Researcher: The target is UPF0102 protein DES53_102142, from Verrucomicrobiaceae. Its site spans strands, helices and a loop.

Target sequence: MRLTKADGTRLDNATLGNWGEHLAAQWLRRHGRKVLYRNFRAGGGGEVDIVARHGSMLTFVEVKTRTSTARGRPAEAVNKAKEALILRGMQGWLRMLQGSQNIPRRCDIVEVVLREGERPEISILEGALKG

Starting minibinder, 94 residues: SIEEETVRLFKKGLKMAEELAEKSPDSMVQLVYKEFQRVARAQENGEDPKKIVKAMVFLAHVLLMMMENMGMEGEISADEELYVRLQEQYEKLQ

Predicted starting complex, target first:
Amino acid sequence: MRLTKADGTRLDNATLGNWGEHLAAQWLRRHGRKVLYRNFRAGGGGEVDIVARHGSMLTFVEVKTRTSTARGRPAEAVNKAKEALILRGMQGWLRMLQGSQNIPRRCDIVEVVLREGERPEISILEGALKG
Amino acid sequence: SIEEETVRLFKKGLKMAEELAEKSPDSMVQLVYKEFQRVARAQENGEDPKKIVKAMVFLAHVLLMMMENMGMEGEISADEELYVRLQEQYEKLQ
Repeated sequence: MRLTKADGTRLDNATLGNWGEHLAAQWLRRHGRKVLYRNFRAGGGGEVDIVARHGSMLTFVEVKTRTSTARGRPAEAVNKAKEALILRGMQGWLRMLQGSQNIPRRCDIVEVVLREGERPEISILEGALKG
Repeated sequence: SIEEETVRLFKKGLKMAEELAEKSPDSMVQLVYKEFQRVARAQENGEDPKKIVKAMVFLAHVLLMMMENMGMEGEISADEELYVRLQEQYEKLQ
């Protein structure tokens, strides 16, 4: 993965985040998940990076993208403000679709670690938010 | 306009959603088809145009993702640029 432009400057955070979300969606599909929506925004400020199905489970996925100069750094936890946005997003999704189905649901975190000249490292923490 | 393109995509999507619902017992496929039908009826009945366009963009996005999961993304001519435009329109309507 190239993290710099041809002129040597680094890609900005918005571009890197966008790549991370794209890579996460591809990873989820390769690992048996069905992606339903990317960048869902509910009225009232709710946000979900990826809405997906994992079998019969409706999953609400937060994507954390980081760059690292060293391997093995621990993933940062989702703070309470971000957790609240995700939970509001879940409720907004259920209002738009599937709210009447009483479908089992889970919140997951996908971490995407990008390093210059290396393949992305992608991992998932299922059930990271209890709701 | 993006609105005109949204309506065109929605009409194509309704047909695709119907075909998928005839072949698949999956509850998400059935629900998406039902919602396409409801939104189509609401448009026909002259309900709030802003809410209708918003629902159309939402359902088109869901359908595009479902078709990508099934390897059918080329049949609607969906591409990354159209996906981005649908996302932008949806956010403007929030």

Modeller: Every structure and binding outcome here is computed, not measured. Each trial is compared with the parent, the best design so far.

Researcher: Binder H61, in helix 3, rests against target Y37 and R38, hydrogen-bonding to Y37 and the R38 backbone. Does H61->F lose or gain predicted affinity?

Modeller: It loses a great deal in the prediction, and no reliable pose emerges. Phenylalanine cannot make those hydrogen bonds, which probably matters.

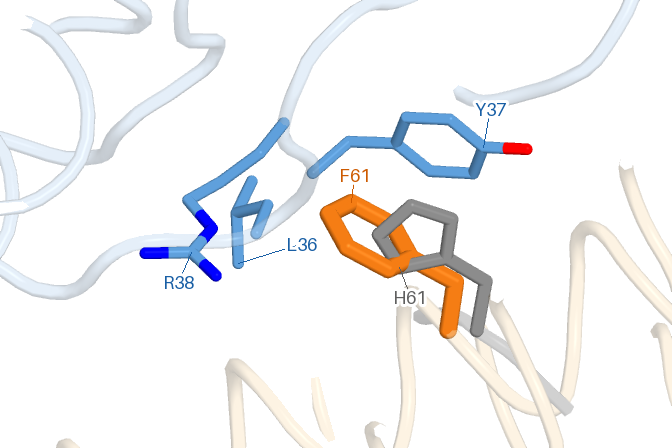
H61->F overlaid on the parent's pose, with the old side chain gray, the new orange, and target L36, Y37 and R38 blue. These views use one predicted model apiece and draw its polar contacts as dashes; the text goes by what most predictions agree on, which may be fewer bonds.

Researcher: Binder F58, also in helix 3, nestles among target Y37, F40, W93, M96 and L97. True or false: F58->M weakens predicted binding.

Modeller: True, it is predicted to be far weaker, with no dependable placement. This hydrophobic patch seems to prefer a rigid ring to a flexible chain.

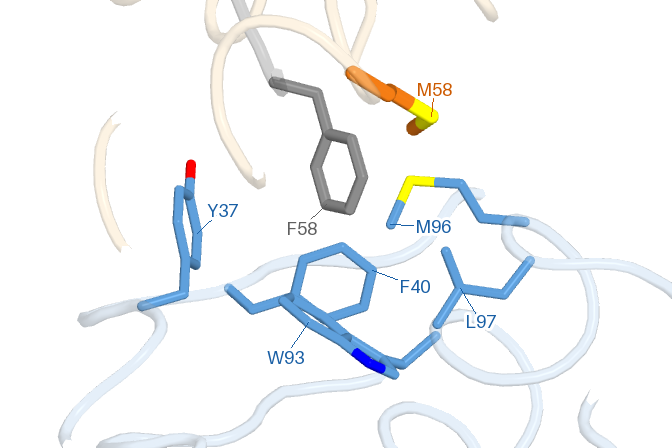
F58->M with target Y37, F40, W93, M96 and L97.

Researcher: Binder Y90, in helix 4, only grazes target R41 and M96. Does Y90->L hurt?

Modeller: Yes, it badly hurts predicted binding, and the pose becomes uncertain. Such faint contacts don't explain that.

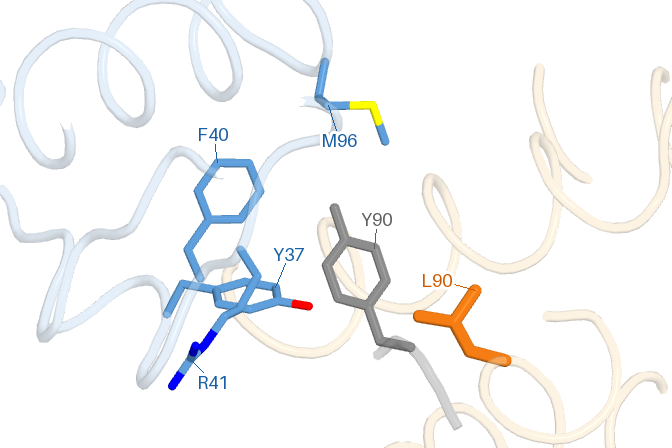
Y90->L overlaid on the parent's pose, with target Y37, F40, R41 and M96.

Researcher: Binder F58 occupies the hydrophobic patch, while Q87, in helix 4, hydrogen-bonds to the target's N39 backbone. Would F58->A/Q87->S bind weaker or stronger?

Modeller: Far weaker, the prediction says, without a credible pose. Both side chains shrink and may fall short of their partners, but their effects can't be separated.

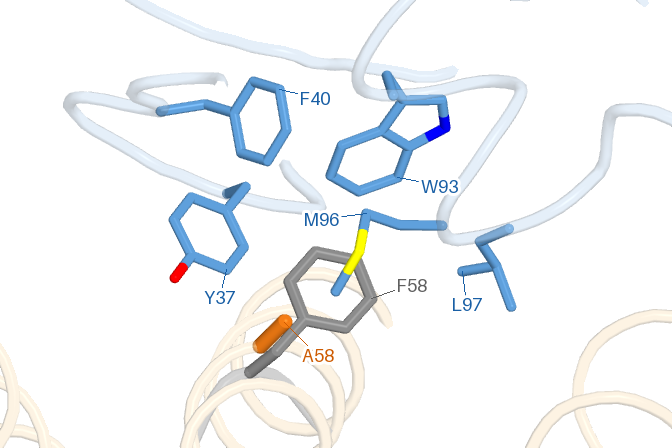
F58->A overlaid on the parent's pose, with target Y37, F40, W93, M96 and L97.

Researcher: Binder M65, in helix 3, lies against target strand residues V35 and L36. What happens with M65->K?

Modeller: Predicted binding gets much weaker, and the placement is unresolved. Burying a charge against those nonpolar residues is probably costly.

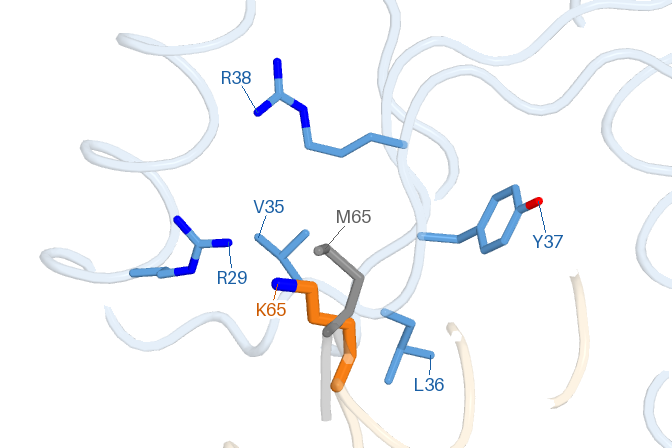
M65->K with target R29, V35, L36, Y37 and R38.

Researcher: Back at binder F58 in the hydrophobic patch, does F58->P lose or gain affinity?

Modeller: It is predicted to lose heavily, with no trustworthy pose. Proline removes the aromatic ring and may also distort helix 3.

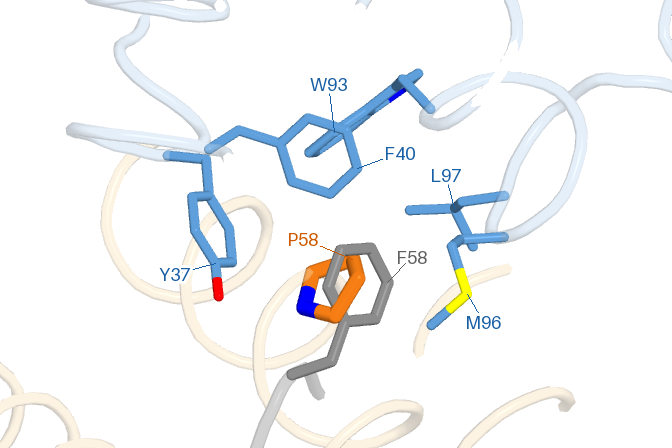
F58->P overlaid on the parent's pose, with target Y37, F40, W93, M96 and L97.

Researcher: True or false: F58->H, offering that same patch a different ring, weakens binding.

Modeller: True, modelled binding is far weaker, and the arrangement is uncertain. Histidine is presumably too small and polar here.

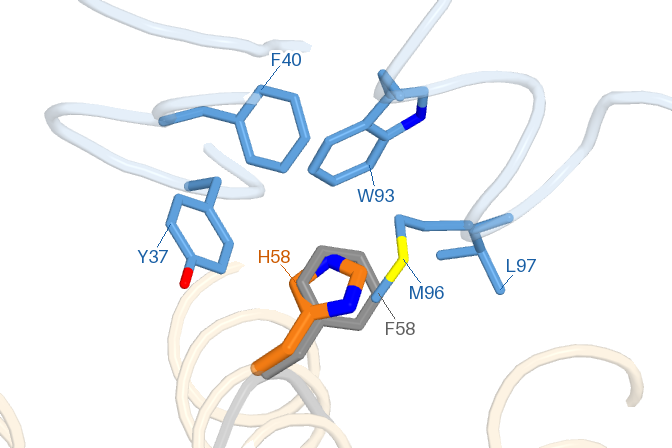
F58->H overlaid on the parent's pose, with target Y37, F40, W93, M96 and L97.

Researcher: Binder loop residue D26 forms a salt bridge with target R53. Does D26->E hurt?

Modeller: Yes, it hurts predicted binding, though less severely. The glutamate pairs with target K34 instead. Binder M28, E35 and V62 gain contacts, but H61 loses its packing and backbone hydrogen bond with target R38. The longer side chain may shift the binder's seating.

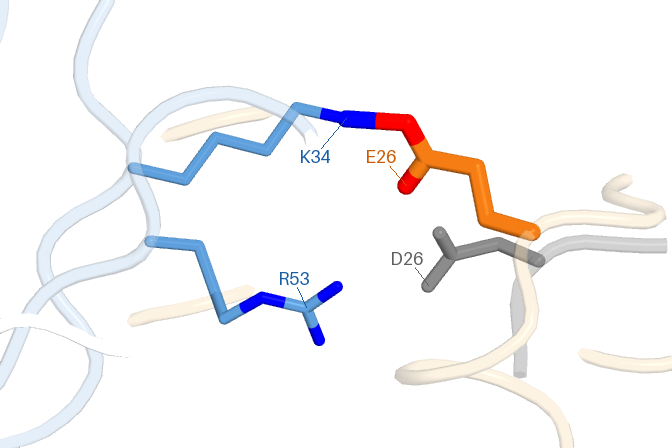
D26->E with target K34 and R53.

Researcher: Binder Y83, in helix 4, just brushes target R38. Would Y83->T bind weaker or stronger?

Modeller: Much weaker is the expectation, with no convincing pose. That light contact doesn't account for it; perhaps the ring supports the binder's fold.

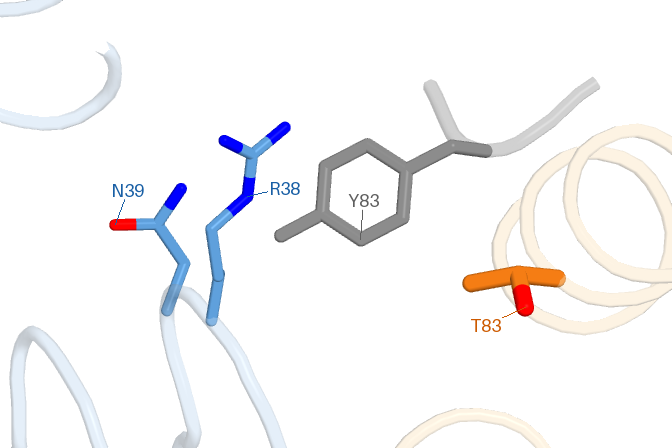
Y83->T overlaid on the parent's pose, with target R38 and N39.

Researcher: Binder M66, in helix 3, scarcely reaches target V35. What happens with M66->V?

Modeller: Computed binding falls sharply, leaving no reliable pose. The contact explains little, though beta-branched valine generally suits helices less well.

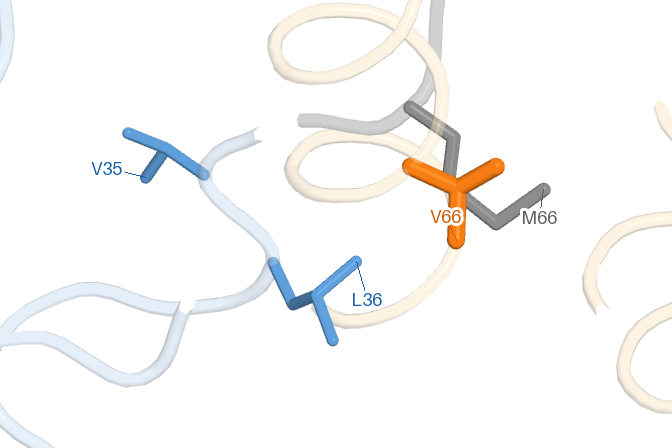
M66->V overlaid on the parent's pose, with target V35 and L36.

Researcher: Binder A55, in helix 3, has no consistent target contact. Does A55->S lose or gain affinity?

Modeller: It gains predicted affinity and becomes the parent. Serine lightly touches target M96, and binder E35 now meets target L97. A subtle change in fit may be responsible.

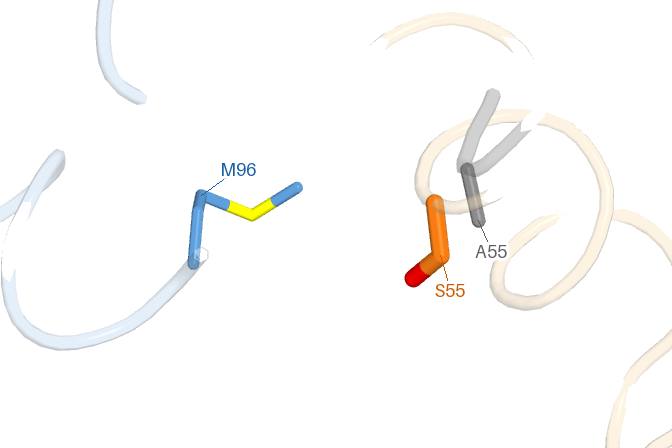
A55->S with target M96.

Researcher: Binder M65 contacts target V35 and L36, and binder Y90 skims target R41. True or false: M65->Y/Y90->F weakens binding.

Modeller: True, it is predicted to be far weaker. Y65 extends its contacts to target Y37 and R38, while F90 has no steady partner. Binder E35 picks up target Q98, but H61 stops packing against target R38. The tyrosine may crowd H61, although either substitution could be responsible.

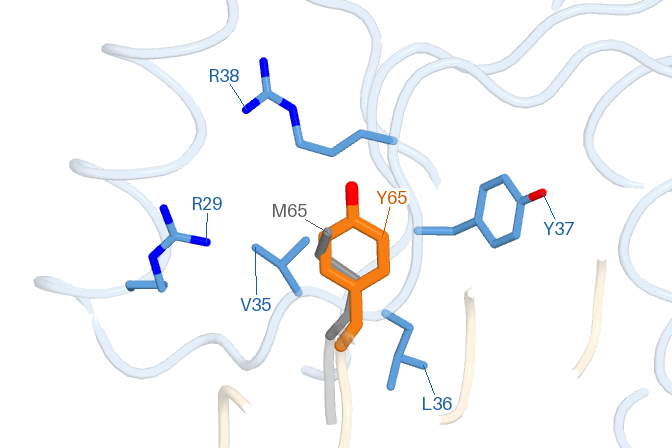
M65->Y with target R29, V35, L36, Y37 and R38.

Researcher: Binder V62, in helix 3, sits against target Y37. Does V62->K hurt?

Modeller: Yes, predicted binding suffers greatly, and no clear pose remains. A long, charged side chain probably fits poorly in this nonpolar spot.

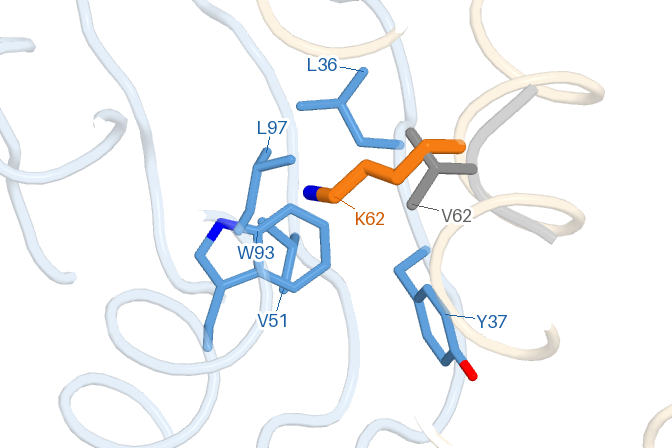
V62->K overlaid on the parent's pose, with target L36, Y37, V51, W93 and L97.

Researcher: Binder M28, in helix 2, touches target L36, R53 and L97. Binder N69, in helix 3, touches target K34 and hydrogen-bonds to the V35 backbone. Would M28->Q/N69->D bind weaker or stronger?

Modeller: Far weaker, as modelled. D69 keeps those contacts, but Q28 loses target L97. Binder D26 gains a salt bridge to target K34, while binder E68 loses its bridge to target R29. Reduced hydrophobic packing or the added charge could be to blame.

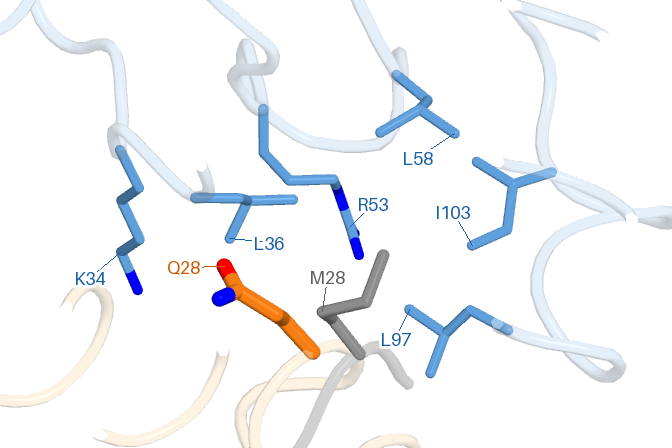
M28->Q with target K34, L36, R53, L58, L97 and I103.

Researcher: Binder E35, in helix 2, leans on target L97. What happens with E35->N?

Modeller: Predicted binding improves, so this joins A55->S in the parent. Asparagine keeps L97, adds target Q98 and hydrogen-bonds to its backbone. Binder Q94 also bonds to the target's R41 backbone. A short, neutral amide, able to donate hydrogen bonds, probably suits the Q98 loop.

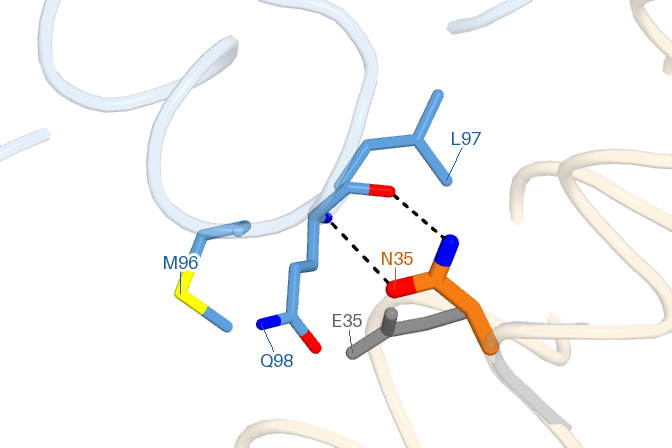
E35->N with target M96, L97 and Q98.

Researcher: In this parent, F58 still contacts the whole hydrophobic patch. Does F58->H lose or gain affinity here?

Modeller: It loses much predicted affinity. Histidine retains only target Y37 and M96. Binder M28 loses target L97, and binder H61 loses its hydrogen bonds, suggesting that phenylalanine also helps seat the surrounding interface.

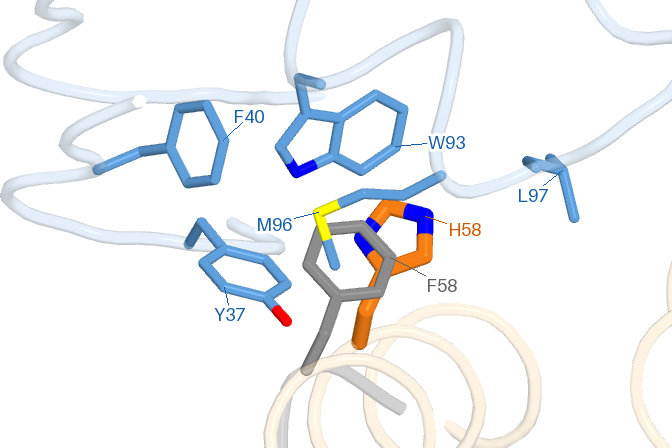
F58->H with target Y37, F40, W93, M96 and L97.

Researcher: In binder helix 4, D79 has no steady target contact, and E91 grazes target N39 and R41. True or false: D79->A/E91->H weakens binding.

Modeller: False, predicted binding strengthens, and both substitutions are kept. Neither new residue steadily touches the target. Hydrogen bonds from binder H61 to target Y37 and binder Q94 to target R41 disappear, as does a contact between binder M65 and target R38. The contacts don't explain the gain, and neither substitution can be credited alone.

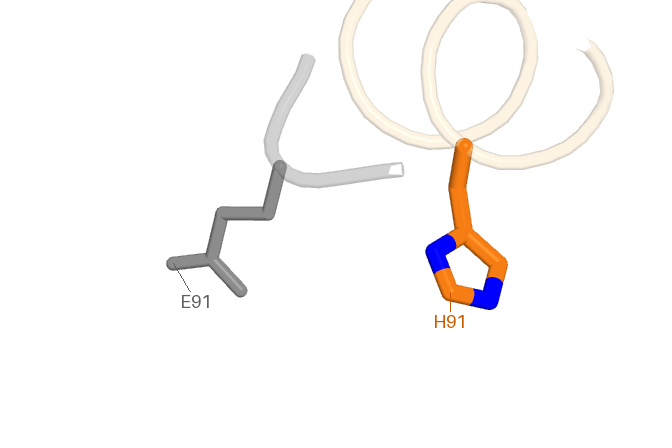
E91->H with the old binder overlaid on the new pose and no target residue close enough to draw.

Researcher: Which design is best overall?

Modeller: The one carrying E35->N/A55->S/D79->A/E91->H, predicted to bind far better than the start: SIEEETVRLFKKGLKMAEELAEKSPDSMVQLVYKNFQRVARAQENGEDPKKIVKSMVFLAHVLLMMMENMGMEGEISAAEELYVRLQEQYHKLQ

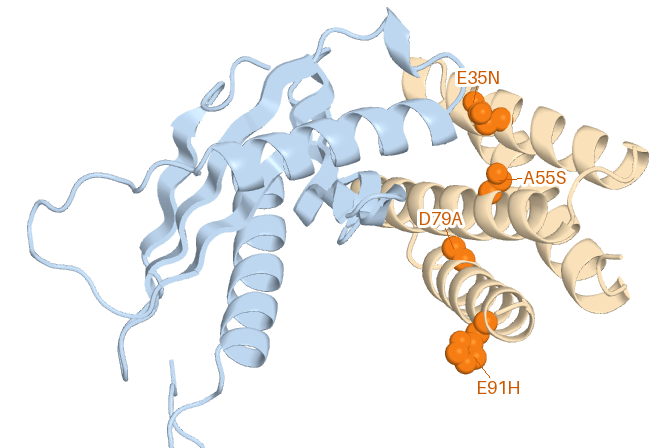
The final complex, target pale blue and binder pale orange, with side chains that differ from the start as orange spheres.

Researcher: What does this target want from a binder?

Modeller: The predictions favor a largely nonpolar face on binder helix 3: phenylalanine at 58 against target Y37, F40, W93, M96 and L97, compact valine at 62, and methionine at 65 along target V35 and L36. Beside these, binder H61 and N69 supply hydrogen bonds to the target's strand backbone.

They also favor hydrophobic binder M28 and L31 against target L97, asparagine at binder 35 for the target's Q98 backbone, aspartate at binder 26 for target R53, and serine at binder 55.

They argue against replacing binder F58, putting lysine at 62 or 65, or swapping H61 for phenylalanine. Binder M66, Y83 and Y90 are also best kept: they hardly touch the target, yet a smaller replacement for each sharply lowers predicted binding.